Designing a minibinder against a Streptomyces anti-sigma factor antagonist

The surface that the binder covered was a largely helical patch on an anti-sigma factor antagonist from an unclassified Streptomyces. Leucines, phenylalanines and an isoleucine made much of it hydrophobic, while arginines, an aspartate and a serine offered polar partners. The binder was a helical protein of 87 residues. All the structures and binding effects described here were computed, and none was measured.

Target sequence: MSSNVAQENVTDGPDGLVAVTTVTGDLDAGTAPAVYRRALQAISRSPLLVLDLAGTTFCDSSGFNALLRLRRRAEESGGHVALAGPPAQVTRLLTLTGGNVIFPVYSDVAEARAGLLSRAGT

Starting binder sequence: SREKTLEDVLEQVREVLKEEGVDEEVAEEFVEEMREKMDADSRDLKELAEVLEELFKKYLSKIAKDPEQYFEIFVQLLKILEDYAAQ

The binder's fourth helix made most of the contacts. Its Phe71, Phe74, Val75 and Leu78 lay along the hydrophobic patch, flanked by Glu68, paired with target Arg71, and Glu82, hydrogen bonded to target Ser61. From the third helix, Glu53 reached target Arg92. Each design was made from, and compared with, the best sequence so far, called the parent sequence.

The first design changed binder Leu78 to Ile in the fourth helix, and computed binding went down. Leucine had rested against target Asp60, Ser61 and Phe64, whereas isoleucine only grazed Ser61. The two are the same size, but isoleucine branches closer to the backbone, which probably cost it reach. New contacts elsewhere did not make up the difference.

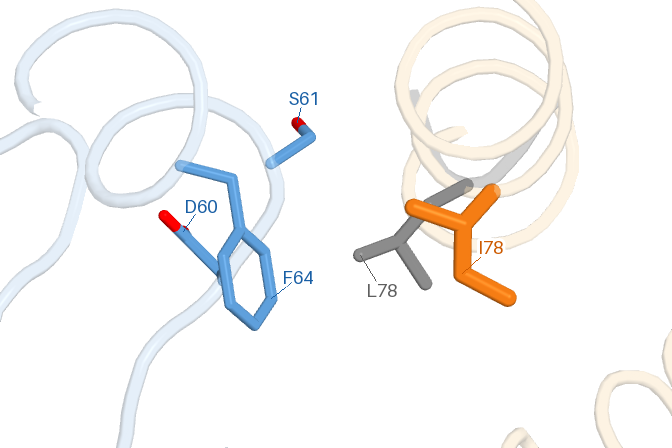
Leu78 to Ile near target Asp60, Ser61 and Phe64, with the old side chain in gray, the new one in orange and target residues in blue. Throughout, dashed lines are the polar contacts of just the one model drawn; only those that persist from model to model count as bonds in the text.

Changing Pro67 to Ala and Glu68 to Gln, early in the fourth helix, left computed binding about the same. Alanine kept proline's contact with target Ile102 and added Thr97, while glutamine gave up the salt bridge to target Arg71. A gain may have offset a loss, or neither mattered much. The parent sequence was retained.

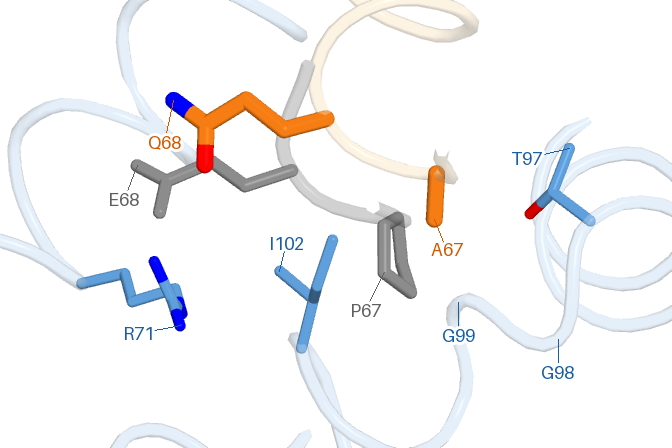
Pro67 to Ala and Glu68 to Gln, with target Arg71, Thr97 and Ile102.

With Leu78 to Phe and Lys79 to Arg, computed binding again held level, and neither replacement was kept. Phenylalanine covered target Asp60, Ser61 and Phe64 as leucine had, and arginine, like lysine, only brushed Ser61. Set beside the isoleucine result, this suggested that position 78 accepted different hydrophobic shapes provided they reached the surface.

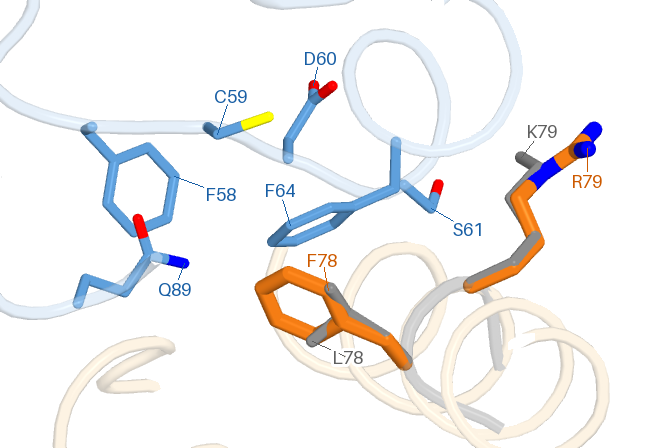
Leu78 to Phe and Lys79 to Arg, with target Asp60, Ser61 and Phe64.

The next design combined Glu53 to Lys in the third helix with Glu82 to Tyr late in the fourth, and computed binding went down sharply. No reliable bound arrangement emerged, so only the old contacts offered clues. Lysine would have put a positive charge opposite target Arg92, and tyrosine removed the carboxylate that bonded to target Ser61. This design alone could not separate the two effects.

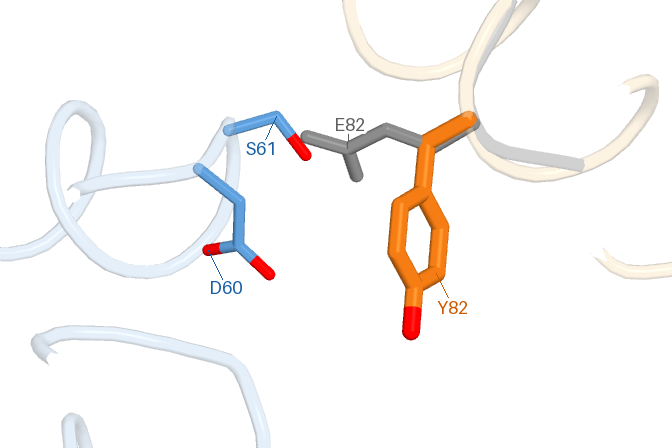
Glu82 to Tyr, laid onto the parent sequence's pose beside target Asp60 and Ser61.

Computed binding under Leu78 to Arg and Glu82 to Met also fell steeply, and the binder could not be placed with confidence. Arginine would have brought a charge to the hydrophobic contact with target Phe64, and methionine could not reproduce glutamate's hydrogen bonds to target Ser61. Either could have contributed.

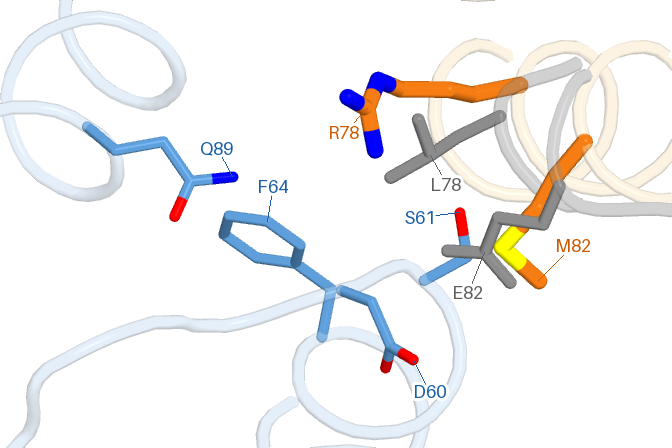
Leu78 to Arg and Glu82 to Met, with target Asp60, Ser61, Phe64 and Gln89.

Glu53 to Asp, together with Val75 to Tyr in the middle of the fourth helix, sent computed binding far down. Aspartate preserved the salt bridge with target Arg92 and touched Leu96. Tyrosine left valine's place on target Ser61 and Phe64 for Asn65 and Leu68, and binder Leu78 lost its contact with Ser61. The bulky ring seemed the likelier cause, although it was not tested alone.

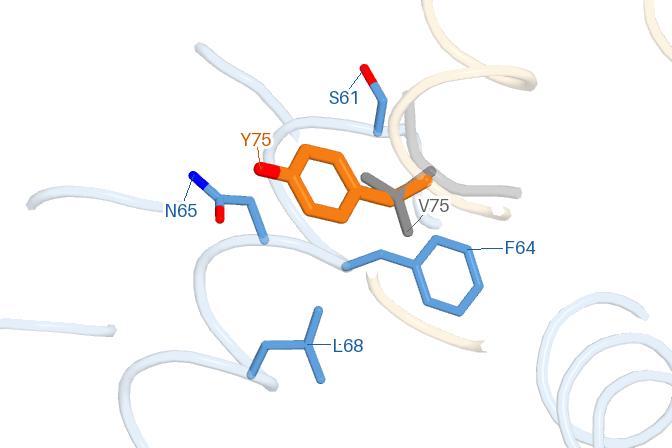
Val75 to Tyr, with target Ser61, Phe64, Asn65 and Leu68.

When Arg35 to Lys in the second helix was paired with Ala49 to Leu in the third, computed binding went up. Neither position had a lasting contact with the target before or after. Elsewhere, binder Phe71 gained a contact with target Thr97, Glu72 with target Leu68, and Val75 with target Asn65. Altered packing within the binder may have shifted its fourth helix, but the contacts did not establish a cause. Both replacements entered the parent sequence.

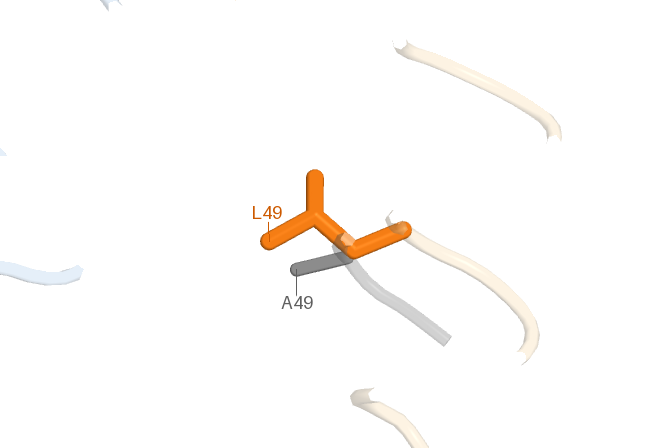
Ala49 to Leu, with no target residue close enough to be drawn.

On this new parent sequence, Glu82 to Arg alone drove computed binding far down and left no dependable model of the complex. Glutamate had sat near the negative charge of target Asp60, so a positive residue might have looked attractive. However, it had also hydrogen bonded to both the backbone and the side chain of target Ser61. Arginine's side chain donates hydrogen bonds, and probably could not stand in for an acceptor.

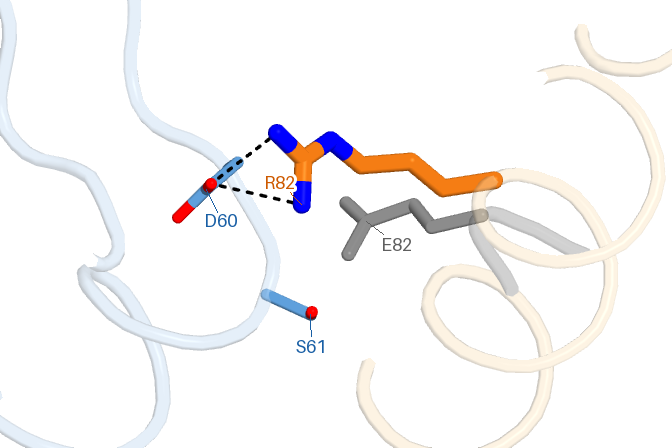
Glu82 to Arg, with target Asp60 and Ser61.

A design carrying Glu68 to Gln and Val75 to Ala lowered computed binding. Glutamine traded the salt bridge with target Arg71 for a hydrogen bond and no longer lay against Ile102. Alanine scarcely reached target Ser61, Phe64 and Asn65, all of which valine had covered. Because Gln68 had been tolerated in an earlier pair, suspicion fell mainly on the lost packing at position 75.

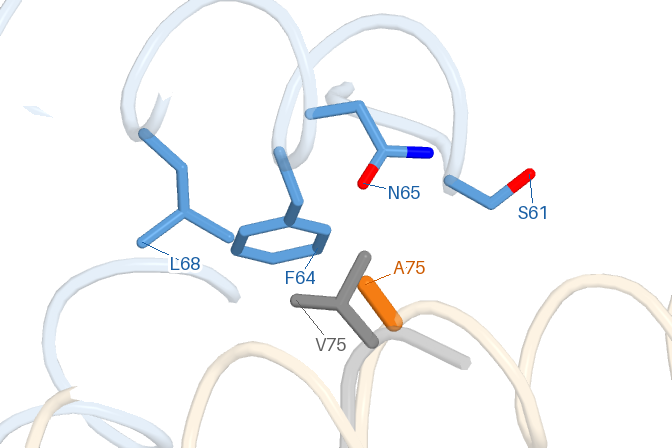
Val75 to Ala, with target Ser61, Phe64, Asn65 and Leu68.

After the single replacement Glu82 to Lys, computed binding dropped heavily, and the binder's position on the target was uncertain. Like arginine, lysine offered a charge complementary to target Asp60 but no acceptor for Ser61. The hydrogen bonds appeared to be worth more than relief from the nearby like charge.

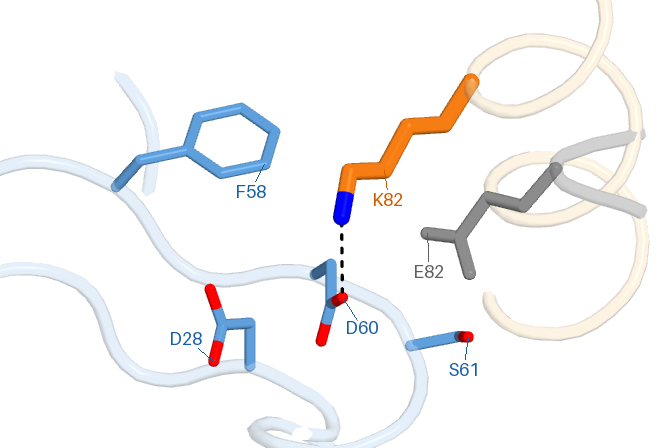
Glu82 to Lys, with target Asp28, Phe58, Asp60 and Ser61.

Phe71 to Lys and Glu82 to Gln, both in the fourth helix, brought computed binding down by a wide margin, with no trustworthy bound structure. The phenylalanine had nestled among target Phe64, Leu68, Leu94, Thr97, Ile102 and Phe103, where burying a charge would probably be costly. Neutral glutamine may also have held target Ser61 less well than glutamate, so the loss could not be assigned to one replacement.

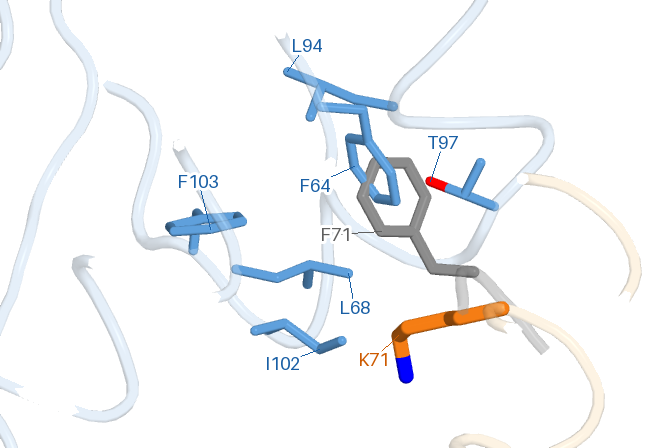
Phe71 to Lys, with target Phe64, Leu68, Leu94, Thr97, Ile102 and Phe103.

Changing Phe71 to Ala and, one helical turn away, Phe74 to Leu left computed binding essentially unchanged. Alanine retained only target Leu68 and Thr97, while leucine kept target Leu93 and exchanged Thr97 for Leu96. Binder Leu78 picked up target Leu93, and several other contacts were lost. The contacts did not fully explain this tolerance, but neither aromatic ring seemed indispensable. The parent sequence stayed as it was.

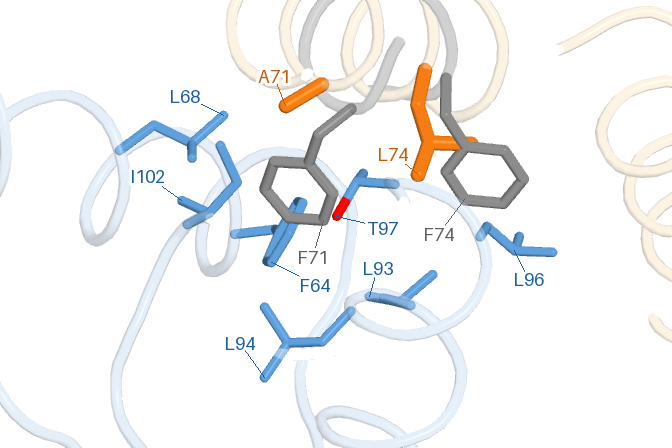
Phe71 to Ala and Phe74 to Leu, with target Leu68, Leu93, Leu96 and Thr97.

With Tyr70 to His in the fourth helix, computed binding went up. Tyrosine had leaned on target Thr97, which histidine hardly touched, and binder Pro67 lost a contact with target Gly98. Reduced contact did not account for the gain, though a smaller side chain may have been easier to accommodate there. His70 was carried forward.

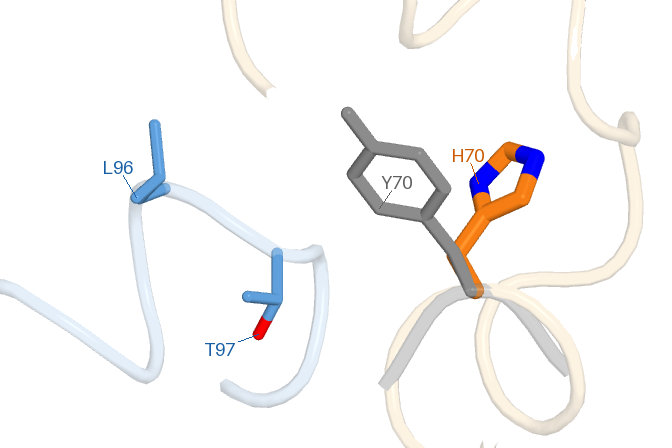
Tyr70 to His, with target Leu96 and Thr97.

Glu53 to Gln in the third helix made little difference to computed binding and was not adopted. The salt bridge to target Arg92 disappeared, while the contacts with target Leu93 and Leu96 remained. Salt bridges exposed to water often contribute little net energy, and this may have been such a case.

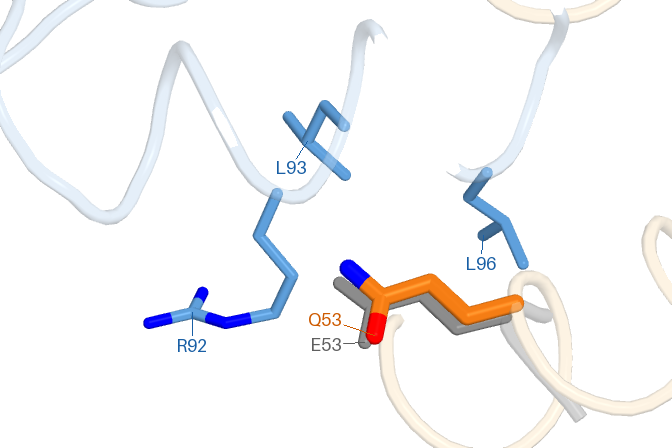
Glu53 to Gln, with target Arg92, Leu93 and Leu96.

Glu82 to Tyr was then made on its own, and computed binding went down sharply. The ring settled against target Phe58 and Asp60, the hydrogen bonds to Ser61 were gone, and binder Val75 also lost touch with that serine. Tyrosine could therefore have been enough to explain the drop in its earlier pairing with Lys53. Since it is uncharged, the result pointed to the missing glutamate as the problem shared by the variants at this position.

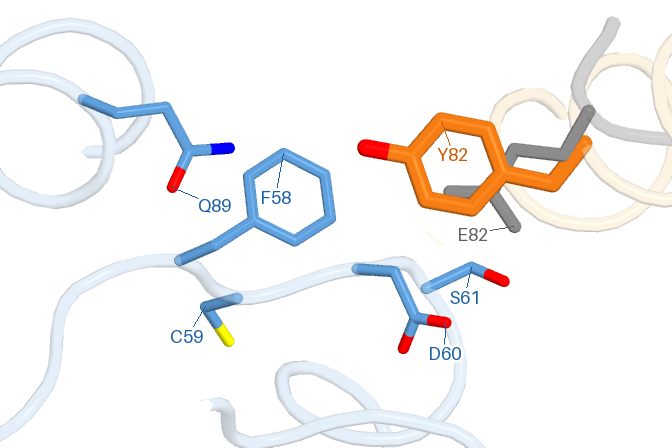
Glu82 to Tyr, with target Phe58, Asp60 and Ser61.

Changing the neighbors His70 to Ala and Phe71 to Ile raised computed binding, and both replacements were kept. Alanine sat against target Thr97. Isoleucine retained target Leu68, Ile102 and Phe103, gave up Phe64, Leu94 and Gly99, and added Leu93 and Thr97. Binder Phe56 and Phe74 gained contacts with target Leu96, and Pro67 regained target Gly98, although a few contacts elsewhere were lost. The two smaller side chains may have let the surfaces fit more closely, but their shares of the gain were not separated.

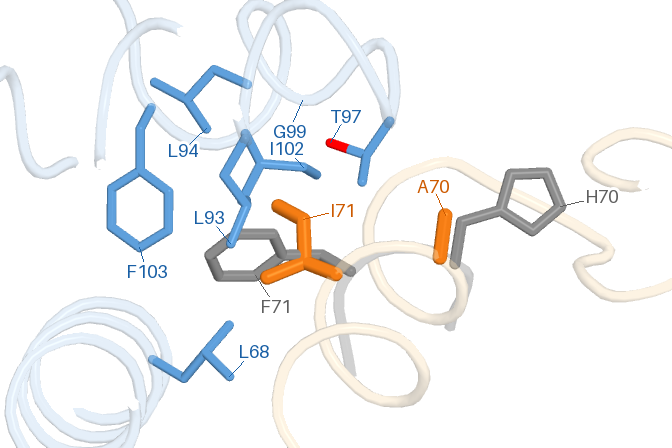
His70 to Ala and Phe71 to Ile, with target Leu68, Leu93, Thr97, Ile102 and Phe103.

That design was the best overall, with computed binding far above that of the start. It differed from the starting binder by Arg35 to Lys, Ala49 to Leu, Tyr70 to Ala and Phe71 to Ile, and its interface was predicted with confidence.

Final binder sequence: SREKTLEDVLEQVREVLKEEGVDEEVAEEFVEEMKEKMDADSRDLKELLEVLEELFKKYLSKIAKDPEQAIEIFVQLLKILEDYAAQ

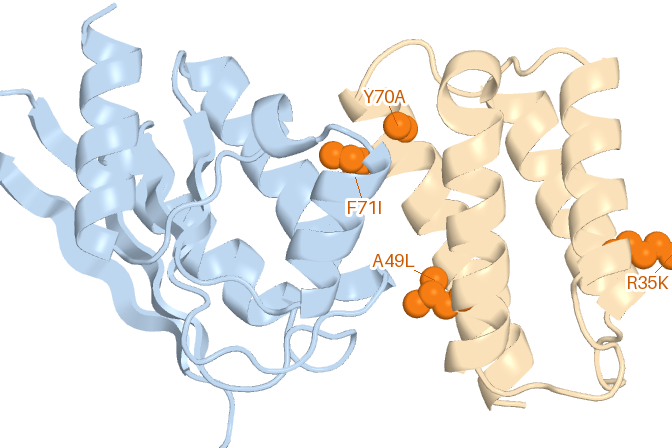
The whole final complex, with the target in pale blue, the binder in pale orange and the side chains that differ from the start as orange spheres.

Taken together, the predictions favored a binder that laid a hydrophobic helical face across the target and held target Ser61 with a glutamate at position 82. Every design that removed this glutamate lost much of its computed binding, including those that offered a positive charge to target Asp60. Along the face, the predictions favored leucine at binder position 78, with phenylalanine tolerated, and a compact valine at 75, both against target Ser61 and Phe64. They also favored a hydrophobic residue at 74 against target Leu93 and Leu96, and something smaller than tyrosine at 70, the best combination being Ala70 with Ile71 among target Leu68, Leu93, Ile102 and Phe103.

The salt bridges from binder positions 53 and 68 appeared more negotiable, and Lys35 with Leu49 helped as a pair from outside the interface. The clearest things to avoid were replacing Glu82 and putting isoleucine at 78. On the weaker evidence of paired replacements, the predictions also disfavored a positive charge at 71 or 78, and a very large or very small side chain at 75.